Designing a nanobody against Thermogladius riboflavin kinase

The starting design is a 119-residue nanobody that sits against a helix and the neighbouring loops of riboflavin kinase from Thermogladius. All structures and outcomes described here are predicted by a model, and none comes from an experiment.

Target sequence, possibly one domain of the protein: MIALTGRVVSGLGEGALYVDLYRVFFIKYLEIDPFPGTLNIEVDNPVYVSEVLGMINPVRIPPPRPGLGGVLAYPGLIHNLRVYVVRPEKTNHPPRIVEIVSERYLRGYLRLKDGDPVTVVLLA

Starting nanobody: QVQLQESGGGLVQAGGSLRLSCAASGITSSSYTLAWYRQTPGKQRERIAIILNSGDTFYVDSVKGRFTISRDDAKNTMYLQMNSLIPEDTAVYYCNLSIDREYYREEFWGRGTQVTVSS

Computed backbone of the complex, before any changes:
């Protein structure tokens, strides 16, 4: 069992814009119609997170149009909810903030507040 | 209040065609997503086709090329054209309408219509 743990942090609302830009490809490649937004968690050990994600075979989402990058999507669970951890394909740095997409508004559905711990169980 | 009603189901021979309709009333948003789901007994409901406000459509592999989703917003009606039917398509078919609100996704469901494909 491979898992990531972090604490909920607030975004600046830009997650909704990015999810909307990729919506068509999230439907096509992940078979989810994502809620426009991300759950963002801050991790204590970004190097460990990069190593863990390196062991998972992600779904590779090509750029939906010129000027946008590819996305790596790692399937996971928060409790019993299917989620995807998403990262830019061309990133060179371990993530301090892990972005999570789902068909549900995770913050409201799970009643999460800033600072709350969240664990994502990654699926191989 | 949004209400959805499916029609057009029934018994059909393998290789045949059916056209499902979903009539919607009470829609209060100018932007909403429509989808068809199906369910066989003992299995989870599966989304098989989706159509966005833009007109973009997506299908699961098992129906791609055989099924076509469409929408007529002037009539508040969605359709599923089902061609080259096989016995594995036998299921209850549900229409679904969803509206993205600021902090939640609001979903509405029809009661379903039975489709039975005989060999």
């Amino acid at each position: 069992m491979i898992a990531l743990t972090g604490r909920v942090v607030s975004g600046l609302g830009e997650g909704a814009l990015y999810v909307d830009l990729y919506r068509v490809f999230f439907i096509k490649y992940l078979e989810i119609d994502p809620f426009p937004g991300t759950l963002n968690i801050e991790v204590d050990n970004p190097v460990y997170v990069s190593e863990v994600l390196g062991m998972i075979n992600p779904v590779r989402i090509p750029p939906p149009r010129p000027g946008l990058g590819g996305v790596l999507a790692y399937p996971g669970l928060i409790h019993n909810l299917r989620v995807y951890v998403v990262r830019p394909e061309k990133t060179n740095h371990p993530p301090r903030i892990v972005e999570i997409v789902s068909e549900r508004y995770l913050r409201g559905y799970l009643r999460l507040k800033d600072g709350d711990p969240v664990t994502v169980v990654l699926l191989a | 209040q949004v209400q959805l009603q499916e029609s057009g189901g029934g018994l059909v021979q393998a290789g045949g065609s059916l056209r499902l309709s979903c009539a919607a009333s009470g829609i209060t948003s100018s932007s909403y997503t429509l989808a068809w789901y199906r369910q066989t007994p003992g299995k989870q409901r599966e989304r098989i086709a989706i159509i966005l406000n833009s007109g973009d459509t997506f299908y699961v592999d098992s129906v791609k090329g055989r099924f076509t989703i469409s929408r007529d917003d002037a009539k508040n009606t969605m359709y599923l054209q089902m061609n080259s039917l096989i016995p594995e398509d036998t299921a209850v078919y549900y229409c679904n309408l969803s509206i993205d609100r600021e902090y939640y996704r609001e979903e509405f469901w029809g009661r379903g219509t039975q489709v039975t494909v005989s060999s």

Residues are numbered sequentially along each chain, without an antibody numbering scheme. In CDR1, the binder's T33 hydrogen-bonds to target R23. In CDR2, its I50 rests against target D33, L52 against I27, and F58 against V24, I27 and K28. Framework residue R47 hydrogen-bonds to the backbone of target E31 and forms a salt bridge with target E103.

In CDR3, the binder's D100 lies against target P36 and its Y103 against target Y105. The binder's R105 hydrogen-bonds to the backbone of target D33 and P34, close to the like charge of target R23. Each round edits the binder and is compared with the current lead, initially this design.

Round 1 tries I50Y/D56W in CDR2, where I50 rests against target D33 and D56 only grazes target V24. Computed binding goes down. The model no longer places the binder with confidence, so there are no new contacts to read. Two large rings may crowd this face, but their effects cannot be separated.

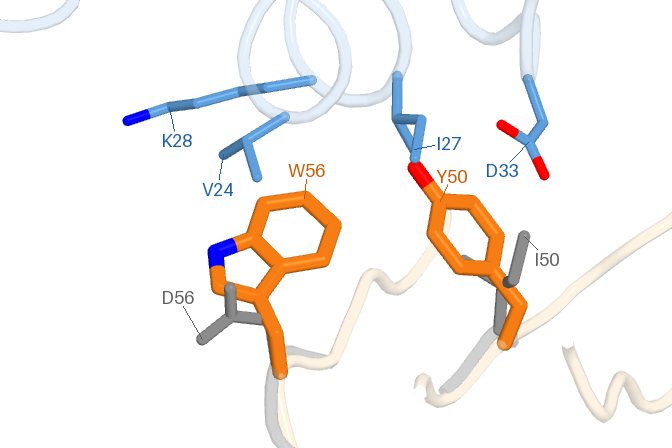
I50Y/D56W is laid onto the earlier pose near target V24, I27, K28 and D33, with old side chains gray, new ones orange and target residues blue. Each close-up shows one of several predicted models, with close polar atoms joined by dashes; the text counts only contacts that most of the models share.

Round 2 combines I50N/Y104F, replacing the isoleucine against target D33 and a CDR3 tyrosine that brushes target F35 and Y105. The result is lower computed binding, with an uncertain pose. Asparagine gives up nonpolar surface and phenylalanine lacks the hydroxyl, and either loss could be responsible.

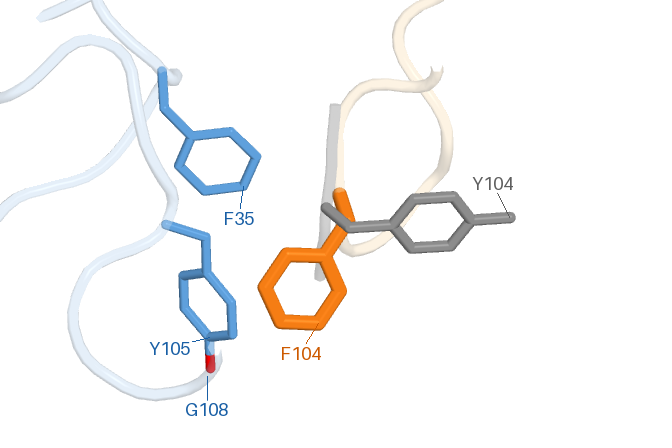
Y104F is laid onto the earlier pose beside target F35, Y105 and G108.

Round 3 makes the single edit S98T at a CDR3 serine with no consistent target contact. Computed binding goes up, and S98T is carried forward in the current lead. The threonine has no consistent contact either, so the interface does not explain the gain. Its branched side chain may help steady the base of the loop.

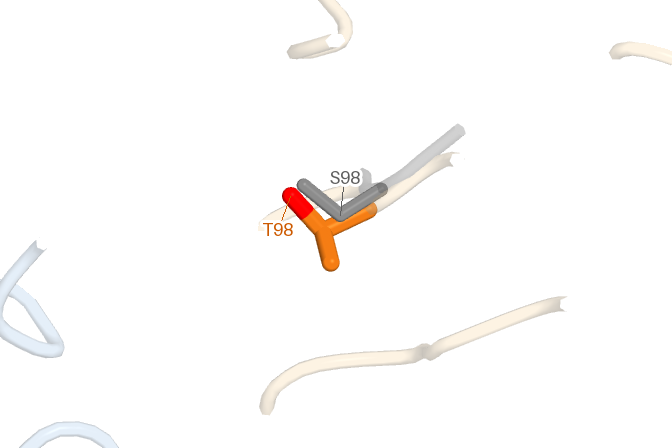
S98T is shown with no target residue close enough to be drawn.

In round 4 the edits are S29I/Y104E. S29, in CDR1, has no lasting contact with the target, while Y104 lightly touches target F35 and Y105. Computed binding falls, and no reliable pose emerges. A carboxylate may be a poor neighbour for those rings, though the isoleucine could also be disturbing CDR1.

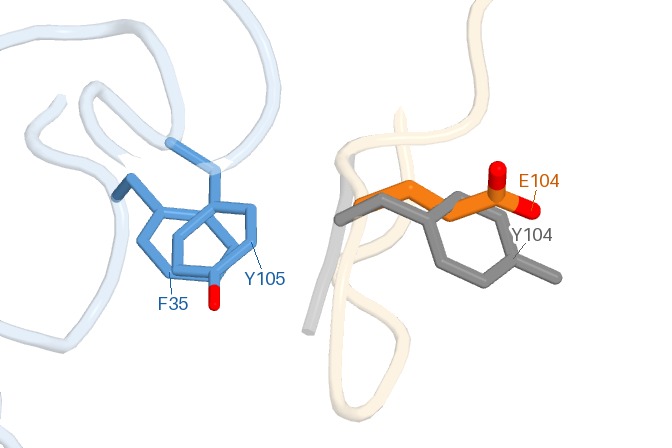
Y104E is shown beside target F35 and Y105.

Round 5 tests I50F alone, at the position lying against target D33. Computed binding drops sharply, and the model cannot settle on a placement. With nothing else changed, the likely reading is that a rigid ring fits poorly in the space a compact, branched isoleucine fills.

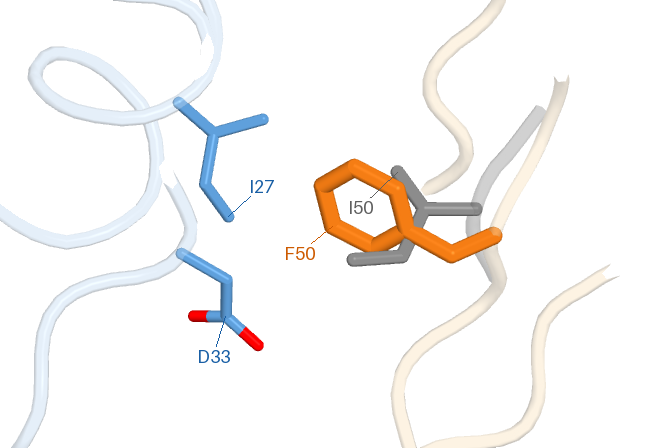
I50F is shown with target I27 and D33.

Round 6 brings Y104W, enlarging the ring that skims target F35 and Y105. Computed binding goes down. Tryptophan makes only the same glancing contacts, so the extra bulk appears to buy no packing, although the contacts do not show why it does harm.

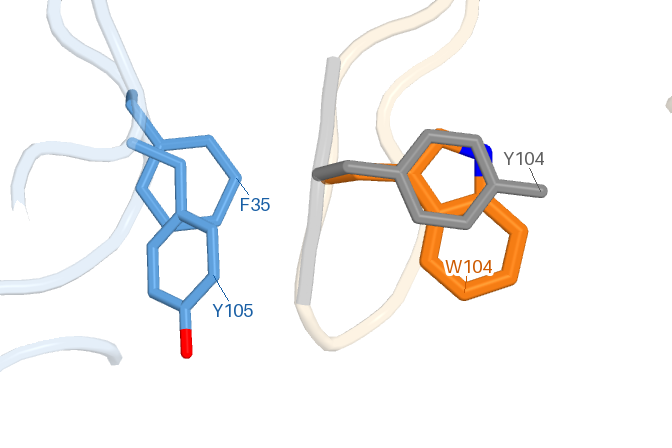
Y104W is shown next to target F35 and Y105.

Round 7 turns to L34M, at a CDR1 leucine that makes no regular contact with the target. Computed binding is essentially unchanged, and the current lead keeps its leucine. Methionine also stays out of the interface, consistent with a neutral exchange of similar nonpolar side chains.

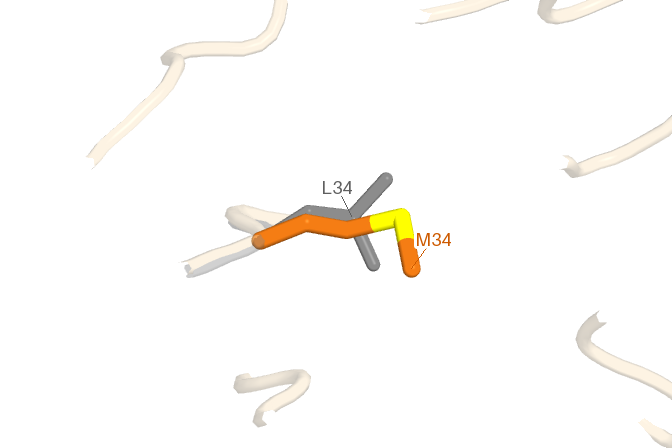
L34M is shown without target residues, as none is near enough to draw.

Round 8 pairs T33I/Y103F. The binder's T33 hydrogen-bonds to target R23, and its Y103 lies against target Y105. A large fall in computed binding follows, and the pose becomes uncertain. Both edits remove a hydroxyl. Isoleucine cannot make the side-chain hydrogen bond to R23, which is a plausible cause, but Y103F may contribute.

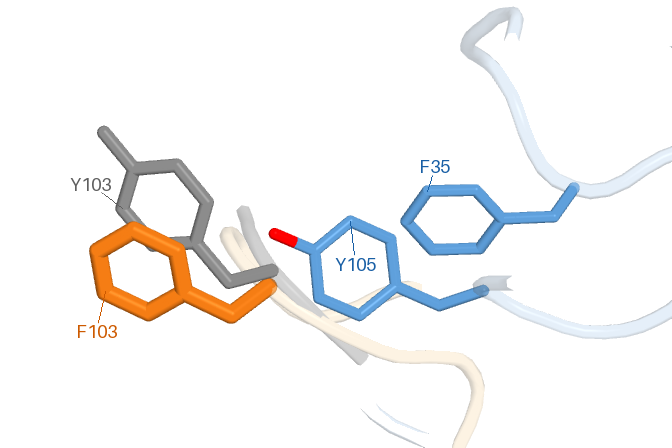
Y103F is laid onto the earlier pose near target F35 and Y105.

Round 9 applies I50Y/R105H. The binder's I50 meets target D33, while its R105 hydrogen-bonds to the backbone of target D33, P34 and E103 and rests on F35. Computed binding goes far down, with no dependable placement. Histidine lacks arginine's reach and its spread of hydrogen-bond donors. However, a ring at position 50 is already costly in round 5, so the loss cannot be assigned to R105H.

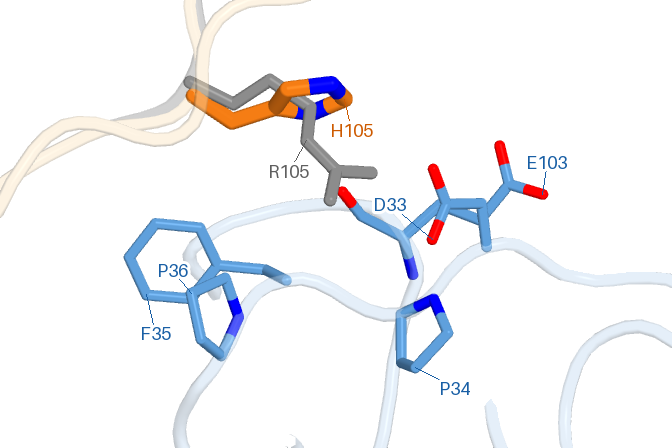
R105H is laid onto the earlier pose among target D33, P34, F35, P36 and E103.

Round 10 tries I50L/R101Y, changing the isoleucine beside target D33 and a CDR3 arginine that just reaches target F35. Computed binding falls steeply, and the pose is unresolved. Leucine keeps isoleucine's size but branches differently, while tyrosine removes a positive charge. The pair does not reveal which matters.

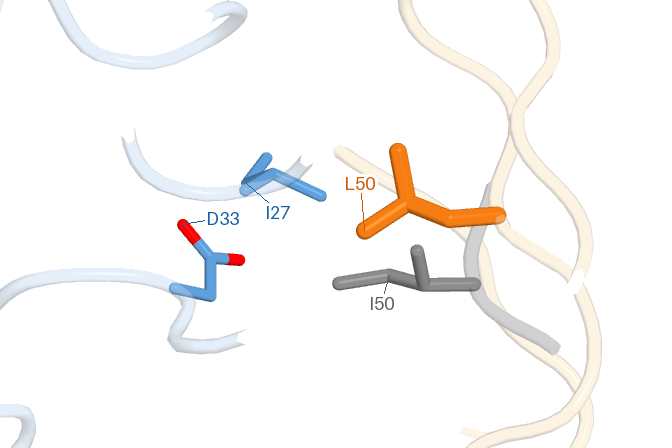
I50L is shown near target I27 and D33.

Round 11 changes that arginine alone, with R101L, at its faint contact with target F35. The drop in computed binding is large, and the model finds no trustworthy pose. So small a contact does not explain it. The arginine may support the shape or charge balance of CDR3, which would also fit round 10.

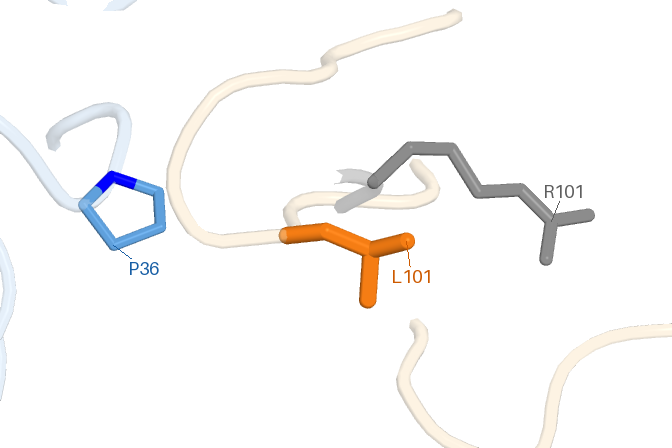
R101L is laid onto the earlier pose near target P36.

Round 12 introduces D100E, lengthening the CDR3 aspartate that lies against target P36. Computed binding goes down by a wide margin, leaving the placement in doubt. The charge is the same, so the position probably depends on the shorter side chain, either to fit the target or to hold the loop's shape.

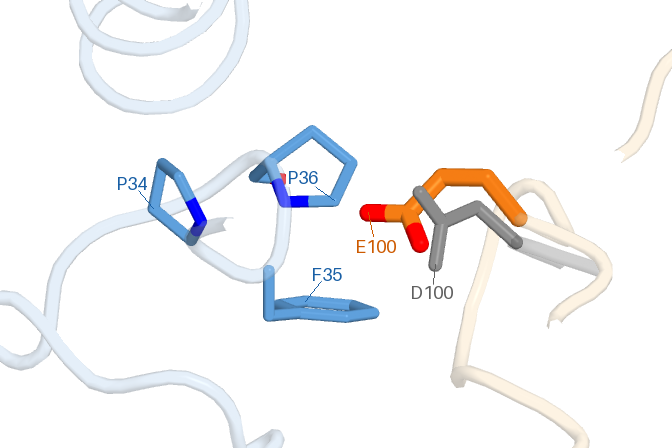
D100E is laid onto the earlier pose beside target P34, F35 and P36.

Round 13 edits two CDR3 neighbours with Y103H/Y104G. The binder's Y103 rests on target Y105, and its Y104 brushes target F35 and Y105. Computed binding rises, and both edits join S98T in the current lead. H103 keeps the packing on target Y105 and adds a hydrogen bond to it, while G104 still only grazes the same rings. The binder's R105 also gains a salt bridge with target D33. Histidine's polar ring and glycine's flexibility may let the loop seat better, but neither edit can be credited alone.

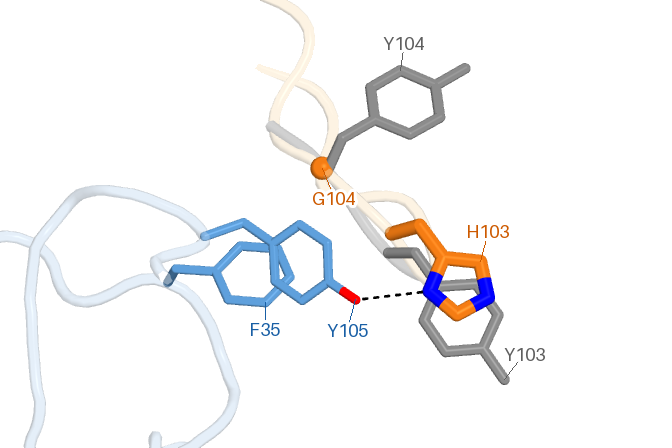
Y103H/Y104G is shown with target F35 and Y105.

Round 14 adds a hydroxyl with F58Y, on the CDR2 ring that covers target V24 and I27. Computed binding declines sharply. Tyrosine lies against the same residues, so no lost contact accounts for the result. One possibility is that the hydroxyl is partly shielded from water at this nonpolar patch without finding a partner.

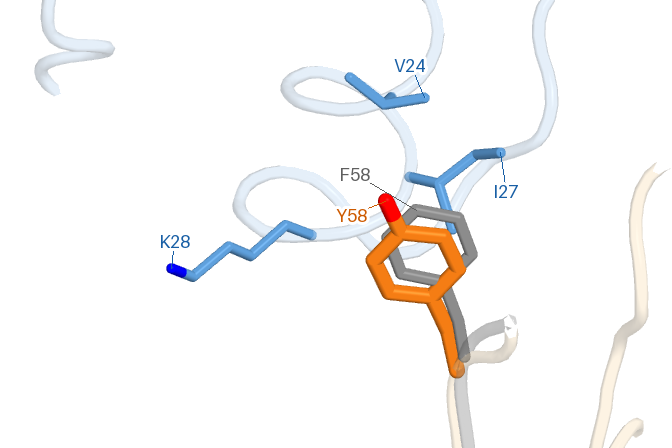
F58Y is shown against target V24, I27 and K28.

Round 15 tests S54D, at a CDR2 serine with no persistent target contact. Computed binding goes up, and the current lead takes on S54D. The pose shifts, and both D54 and the binder's existing D56 form salt bridges with target K28. The binder's L52 now packs against K28 and its framework Q44 against target Y109. In exchange, L52 leaves target R23, F58 leaves target V24, and D100 leaves target P36. The new acid probably draws CDR2 toward the lysine, with the charge pairing outweighing the lost packing.

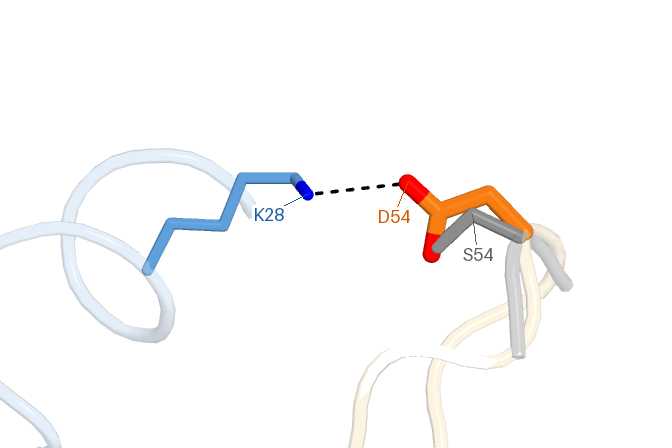
S54D is shown with target K28, with the old binder laid onto the new pose.

Round 16 combines D56Y/T98K. The binder's D56 pairs with target K28, and its T98 by now rests against target R23. Computed binding goes down. The pose moves again, with Y56 lying on target V24 and I27 and K98 only skimming target D33. The D54 salt bridge with K28 disappears too, as do the binder's L52 contact with K28 and Q44 contact with Y109. L52 returns to target R23, D100 returns to target P36, and R105 hydrogen-bonds to the backbone of target D33. Much of the shift in round 15 is thus undone. Removing an acid from K28 and placing a lysine near R23 are both plausible causes.

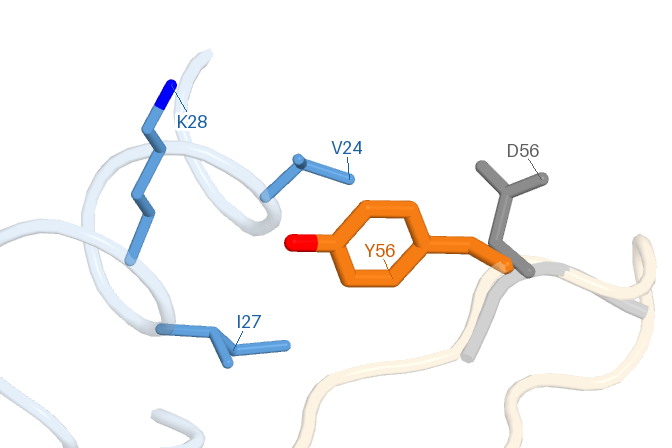
D56Y is shown near target V24, I27 and K28, with the old binder laid onto the new pose.

The best design overall is the one from round 15, carrying S54D/S98T/Y103H/Y104G. Its computed binding is far above that of the start, and its interface is predicted with confidence.

Final nanobody: QVQLQESGGGLVQAGGSLRLSCAASGITSSSYTLAWYRQTPGKQRERIAIILNDGDTFYVDSVKGRFTISRDDAKNTMYLQMNSLIPEDTAVYYCNLTIDREHGREEFWGRGTQVTVSS

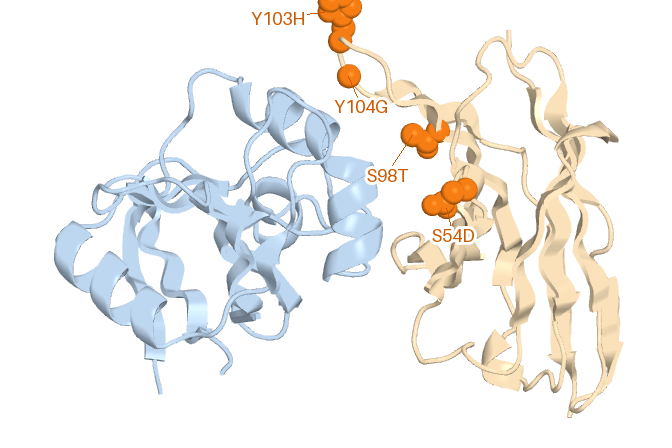
The whole final complex is shown with the target pale blue, the binder pale orange and the side chains that differ from the start as orange spheres.

The predictions favor a binder that surrounds a small nonpolar patch with complementary charges. At the center, target I27 is covered by the binder's I50, L52 and F58. Beside it, target K28 pairs with the short acids D54 and D56. Target R23 takes a hydrogen bond from T33, packing from T98 and a salt bridge from D100. The target's acids call for long basic side chains, with the binder's R105 meeting D20 and D33, its R47 meeting E103, and its K64 meeting E31. At the edge, Q44 rests on target Y109, and histidine at binder position 103 with glycine at 104 is favored as a pair.

The clearest things to avoid, each lowering computed binding on its own, are phenylalanine at binder position 50, tyrosine at 58, glutamate at 100, leucine at 101 and tryptophan at 104. T33, D56 and R105 also look worth keeping, although they are replaced only alongside other edits. Overall, the predictions favor preserving the shapes already on the nonpolar patch and adding charge where the target offers an opposite one.